Antibody Fv mutants against the MTTase N-terminal domain

The target was the MTTase N-terminal domain of tRNA-2-methylthio-N(6)-dimethylallyladenosine synthase from Fervidobacterium nodosum.

Target sequence: MKVHIFTYGCQMNENDSEIVKQLLKDEGIELTDDENDADVVILNTCAVRKKSEEKVYSHIGKLRKKGKKIGIMGCVAEKEKENLFKRGVSFVIGTRALTKVPDAVLNAKN

Starting Fv, with heavy (HC) and light (LC) chains each numbered sequentially: VH: QVQLVQSGAEVKKPGSSVKVSCKASGGNFIVAVIHWVRQAPGQGLEWIGRIIALEDETNYNQKFKGRATITADKSTSTAYMELSSLRSEDTAVYYCARFMMTDNGYAAYWGQGTLVTVSS VL: QIQLTQSPSSLSASVGDRVTITCSASSSSDRLYWYQQKPGKAPKAWIYYTSKLQSGVPSRFSGSGSGTDYTLTISSLQPEDFATYYCQQQYPYLLTFGGGTKVEIK

All structures and outcomes described here were predicted by a model, not measured experimentally.

1. HC Val31→Tyr + LC Tyr49→Val replaced a valine resting against target Ile19 and Gln22 and a tyrosine hydrogen-bonded to the backbone of target Gly28 and Glu30. For this mutant, predicted binding deteriorated sharply, so the starting Fv remained the parent sequence. No reliable complex emerged. Valine cannot supply the tyrosine's side-chain hydrogen bonds, although either mutation could have been responsible.

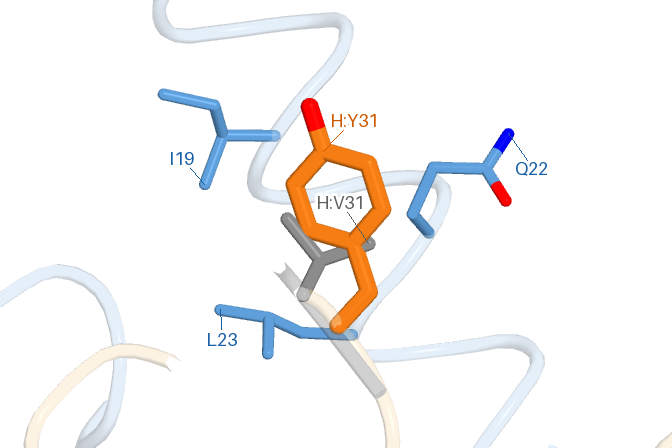
HC Val31→Tyr is shown with the old side chain in gray, the new one in orange, and target Ile19, Gln22 and Leu23 in blue. These views use one predicted model apiece and draw its polar contacts as dashes; some don't hold up in repeat predictions, and the text doesn't count them.

2. HC Val31→Trp + LC Gln90→His changed the same valine and a CDR-L3 glutamine that grazed target Glu27. The model said the pair greatly weakened the interface. The Fv could not be placed with confidence. An indole may have fitted poorly against the target helix, but the histidine's effect could not be separated out.

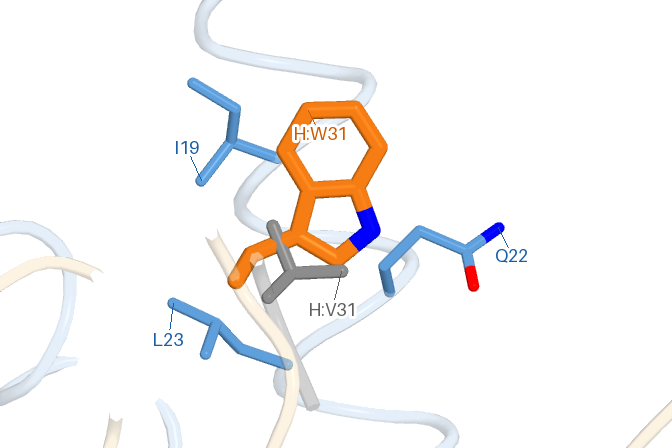
HC Val31→Trp is shown beside target Ile19, Gln22 and Leu23.

3. HC Val31→Thr + HC Glu55→Phe altered that valine along with a CDR-H2 glutamate lying against target Thr99. Relative to the parent sequence, this was predicted to be highly detrimental to binding. The binding geometry was uncertain. Threonine is about the size of valine, so any harm at HC 31 more likely came from its polarity than its bulk.

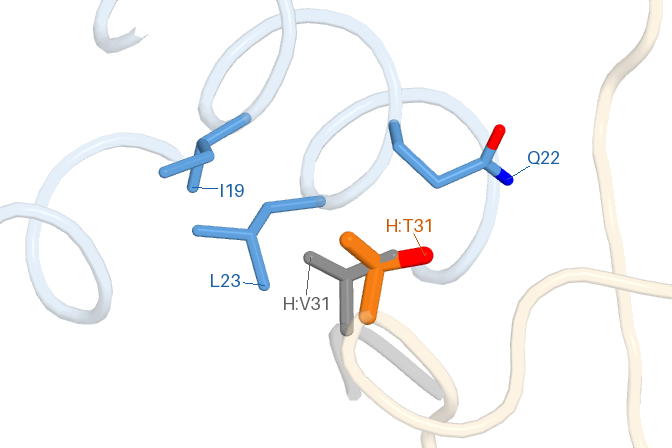
HC Val31→Thr is overlaid on the parent complex near target Ile19, Gln22 and Leu23.

4. HC Val33→Ala + LC Pro92→Val changed a valine that touched target Asp26 and bonded to it through its backbone, and a proline seated on target Asp103 and Leu106. The modeled complex suggested tighter binding, and this mutant became the parent sequence. Both new residues kept those contacts. HC Ile52 moved from target Thr99 to Leu23, and HC Glu57 lost its hydrogen bond to target Thr99. Target Glu27 gained packing from LC Gln90 and a backbone hydrogen bond from LC Tyr93. A smaller side chain or a less constrained CDR-L3 may have let the Fv settle more snugly.

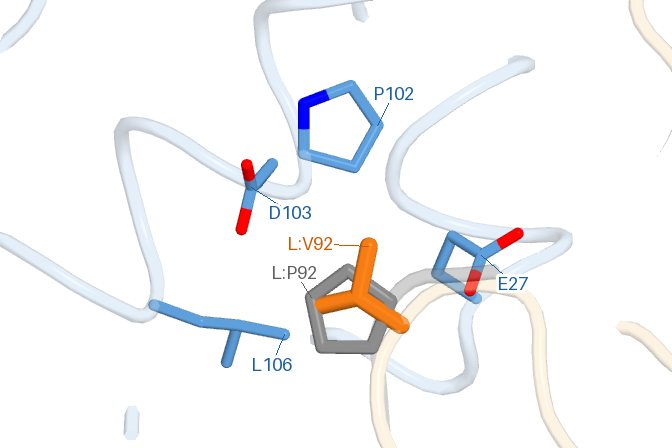
LC Pro92→Val is shown among target Glu27, Pro102, Asp103 and Leu106.

5. HC Ala32→Arg + HC Arg50→Lys replaced an alanine at the fringe of target Asp26 and an arginine salt-bridged to target Glu27. With these mutations made, the parent sequence was expected to be the better binder by far. No dependable structure resulted. The new arginine may have crowded CDR-H1, or lysine may have lacked the reach for the bridge.

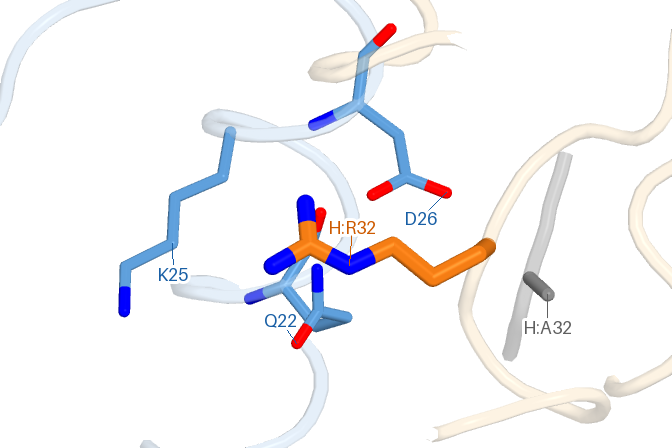
HC Ala32→Arg is overlaid on the parent complex near target Gln22, Lys25 and Asp26.

6. HC Phe99→Ile + LC Arg31→Lys changed a phenylalanine skimming target Lys25 and Asp26, and an arginine that bonded to the target's Glu27 backbone and lay against Gly28 and Leu106. For this mutant, predicted binding deteriorated. Isoleucine stayed peripheral, while lysine kept the hydrogen bond and added a salt bridge to target Glu27. Amid other rearrangements, HC Ile52 left target Leu23 and LC Val92 left target Leu106, so lost hydrophobic packing may have outweighed the polar gains.

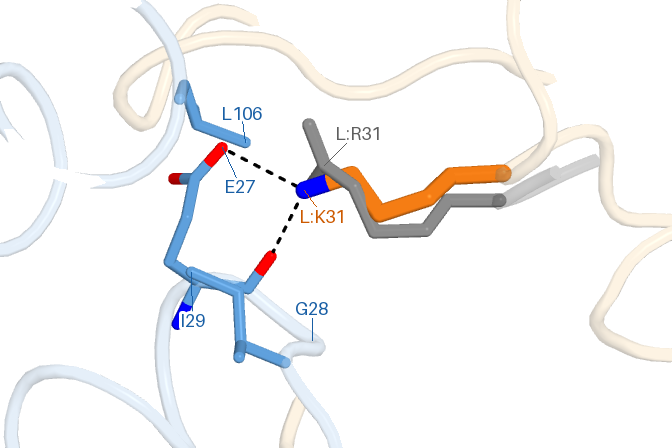
LC Arg31→Lys is shown with target Glu27, Gly28, Ile29 and Leu106.

7. HC Met101→Leu + LC Arg31→Gln altered that arginine and a CDR-H3 methionine that paired backbone to backbone with target Lys25 and stretched across Gly28, Ile29 and Glu30. The model said the interface was severely weakened. It gave no trustworthy placement. Both original side chains were long and flexible, and a branched or shorter substitute may have followed this surface less well.

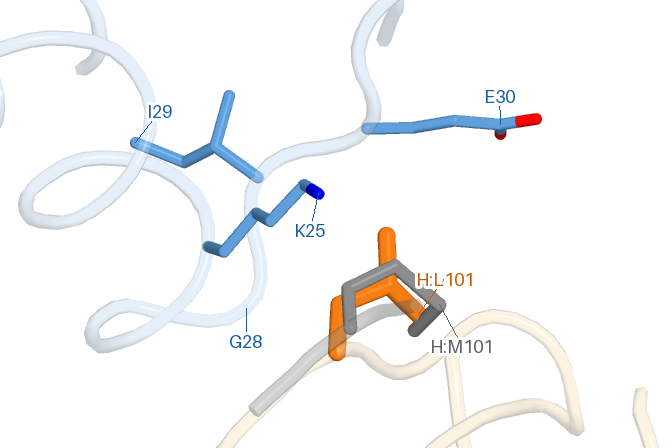
HC Met101→Leu is shown with target Lys25, Gly28, Ile29 and Glu30.

8. HC Val31→Leu + LC Asp30→Tyr replaced the valine on target Ile19 and Gln22 and an aspartate hydrogen-bonded to the backbone of target Met1. The pair was predicted to be strongly detrimental to binding. Leucine retained the valine's partners, but tyrosine found no lasting contact. HC Ile52 lost target Leu23, and LC Tyr93 lost hydrogen bonds to target Glu27 and Thr99, suggesting that one or both mutations had shifted the Fv.

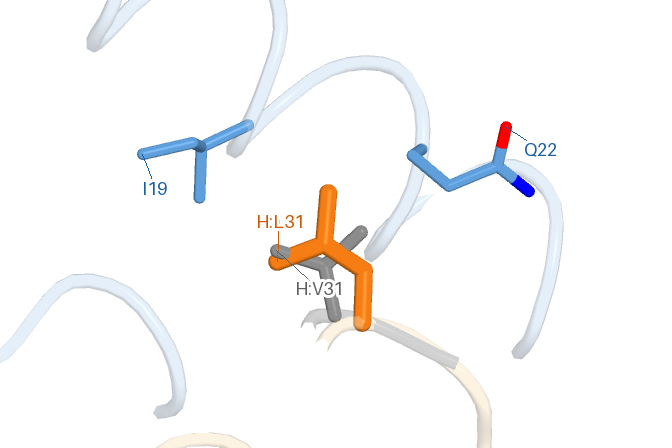
HC Val31→Leu is shown against target Ile19 and Gln22.

9. LC Tyr33→His + LC Tyr91→Ile changed two tyrosines that only brushed target Gly28 and Asn107, respectively. Modeling suggested much looser binding than for the parent sequence. No well-defined complex formed, and such marginal contacts did not explain the loss. The rings may have supported the antibody's own loops.

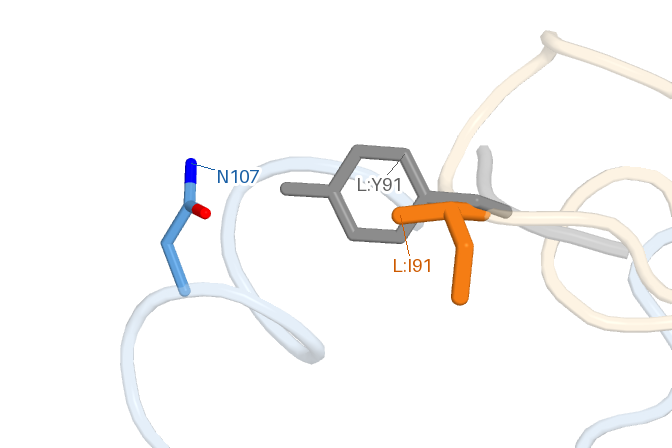
LC Tyr91→Ile is overlaid on the parent complex near target Asn107.

10. HC Met100→Gln + LC Arg31→Gln replaced a methionine covering target Asp26 and the arginine bonded to the backbone of target Glu27. With both glutamines in place, the parent sequence was expected to bind far better. The mutant's orientation was unresolved. LC Arg31→Gln had also appeared in mutant 7, which cast suspicion on it without isolating it.

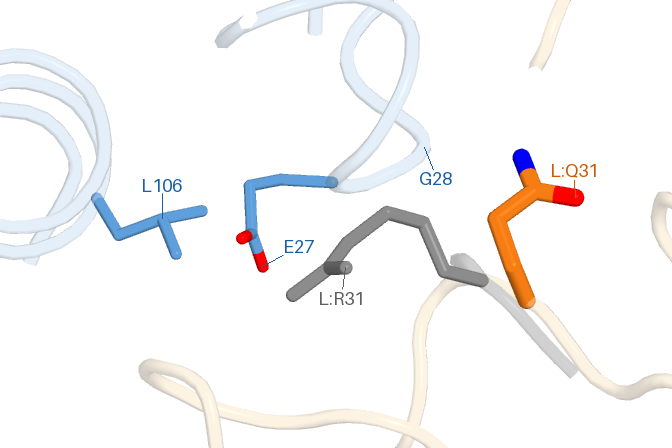
LC Arg31→Gln is shown with target Glu27, Gly28 and Leu106.

11. LC Tyr33→Lys + LC Gln90→Ile changed the tyrosine near target Gly28 and the glutamine now resting on target Glu27. For this mutant, computed binding declined. Isoleucine still touched target Glu27, lysine had no consistent partner, and LC Val92 lost target Leu106. That lost packing, or a nonpolar group beside a carboxylate, may have accounted for the decline.

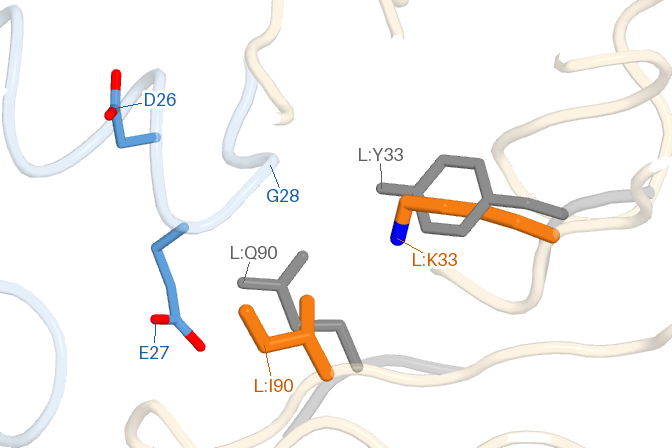
LC Tyr33→Lys + LC Gln90→Ile is shown with target Asp26, Glu27 and Gly28.

12. HC Phe99→Tyr + HC Met100→Leu altered CDR-H3 neighbors, the first just reaching target Lys25 and Asp26, the second lying on Asp26. The model said the interface became far weaker. It found no convincing arrangement. Both substitutions were conservative, which suggested that this loop depended on precise side-chain shape.

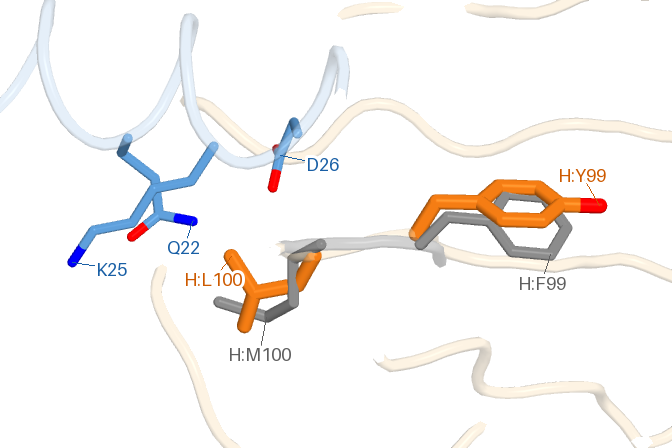
HC Phe99→Tyr + HC Met100→Leu is shown with target Gln22, Lys25 and Asp26.

13. HC Glu57→Ile + LC Tyr91→Arg replaced a glutamate salt-bridged to target Lys100 and the tyrosine grazing target Asn107. This was predicted to benefit binding, and the mutant became the parent sequence. Isoleucine settled against target Thr99, whereas arginine made no persistent contact. LC Asp30 and LC Tyr93 lost their hydrogen bonds to target Met1 and Glu27, respectively. Nonpolar packing on the threonine may have been worth more than the salt bridge, though the arginine could have helped indirectly.

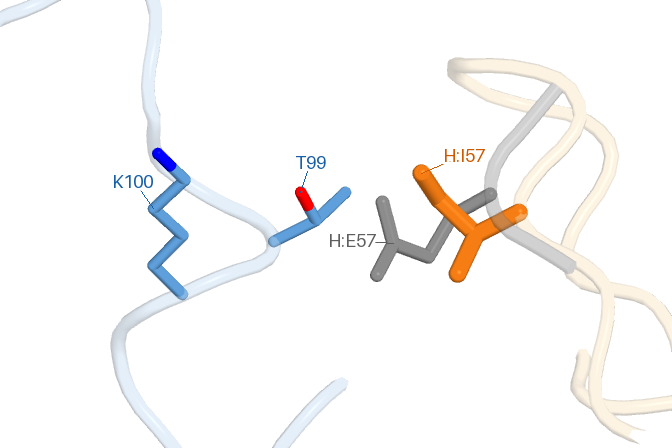
HC Glu57→Ile is shown beside target Thr99 and Lys100.

14. HC Arg98→Glu + LC Arg31→Gly removed two arginines, one salt-bridged to target Asp26, the other engaging the target's Glu27 backbone and Leu106. The modeled complex suggested far looser binding than for the new parent sequence. Glutamate put a negative charge beside target Asp26, and glycine held no stable contact. Charge repulsion and the missing CDR-L1 anchor probably both contributed.

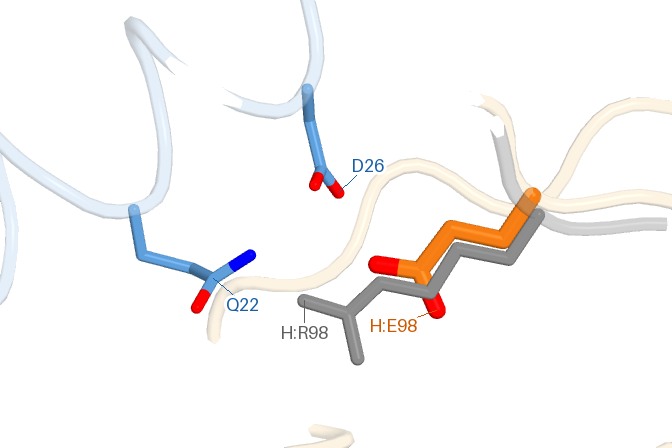
HC Arg98→Glu is shown with target Gln22 and Asp26.

15. HC Met101→Asn + LC Val92→Phe changed the methionine spanning target Lys25 and Gly28 through Glu30, and the valine on target Asp103 and Leu106. With these mutations made, the parent sequence was predicted to be much the better binder. The new contacts could not be assigned reliably. Asparagine may have been too short to cover the loop, or phenylalanine too large against the helix.

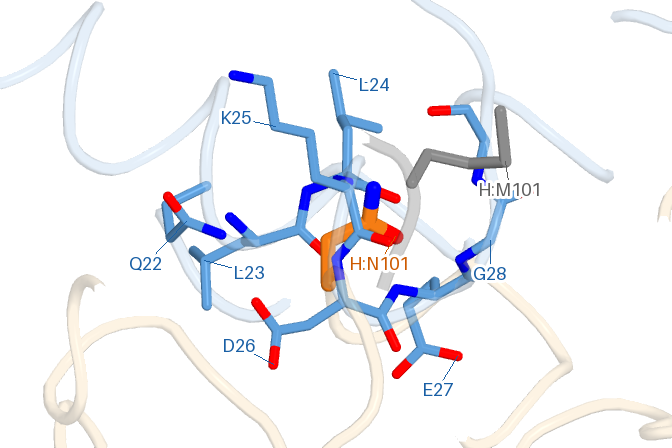
HC Met101→Asn is overlaid on the parent complex along target Gln22 through Ile29.

16. HC Glu55→Thr + LC Arg31→Phe replaced a glutamate now hydrogen-bonded to target Thr99 and the arginine contacting target Glu27 and Leu106. For this mutant, predicted binding deteriorated steeply. The model settled on no clear binding mode. Phenylalanine cannot donate a side-chain hydrogen bond, and the shorter threonine may have fallen short of target Thr99.

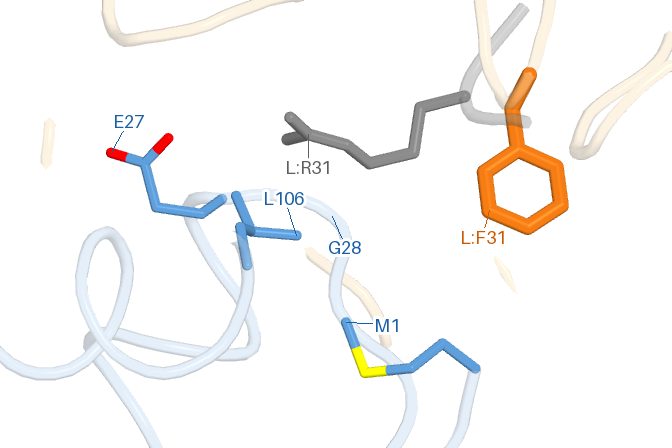
LC Arg31→Phe is overlaid on the parent complex near target Met1, Glu27, Gly28 and Leu106.

The best design was mutant 13, carrying HC Val33→Ala + HC Glu57→Ile + LC Tyr91→Arg + LC Pro92→Val. It was predicted to bind far better than the starting Fv, with moderate confidence in its interface.

Final sequence: VH: QVQLVQSGAEVKKPGSSVKVSCKASGGNFIVAAIHWVRQAPGQGLEWIGRIIALEDITNYNQKFKGRATITADKSTSTAYMELSSLRSEDTAVYYCARFMMTDNGYAAYWGQGTLVTVSS VL: QIQLTQSPSSLSASVGDRVTITCSASSSSDRLYWYQQKPGKAPKAWIYYTSKLQSGVPSRFSGSGSGTDYTLTISSLQPEDFATYYCQQQRVYLLTFGGGTKVEIK

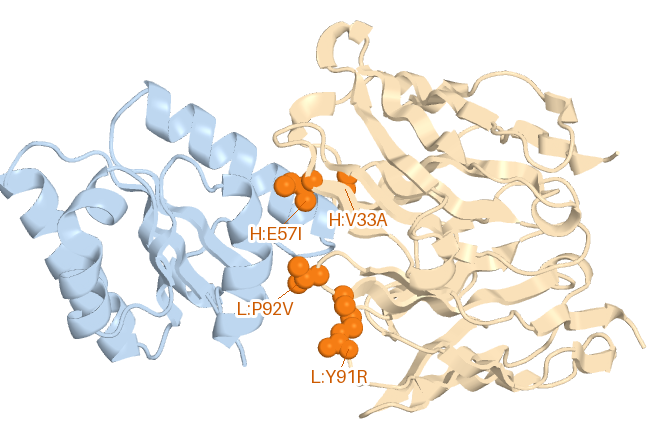
The final complex is shown with the target in pale blue, the Fv in pale orange, and side chains differing from the start as orange spheres.

The predictions favored a binder that gripped target Lys25 through Glu30, where a helix runs into a loop. Arginines at HC 98 and HC 50 paired with target Asp26 and Glu27, and flexible methionines at HC 100 and HC 101 covered the segment. LC Arg31 and LC Tyr49 hydrogen-bonded to its backbone. Around this core, the favored side chains were aliphatic: HC Ala33 at target Asp26, HC Val31 and HC Ile52 on that helix, HC Leu54 and HC Ile57 on target Thr99, and LC Val92 on target Asp103 and Leu106.

Because mutations came in pairs, preferences at single positions remained inferences. Within that limit, the predictions argued against placing an acid beside target Asp26, reshaping HC 99 through HC 101, or replacing HC Val31, HC Glu55, LC Arg31 or LC Tyr33. Even chemically similar substitutions in the core came with weaker predicted binding.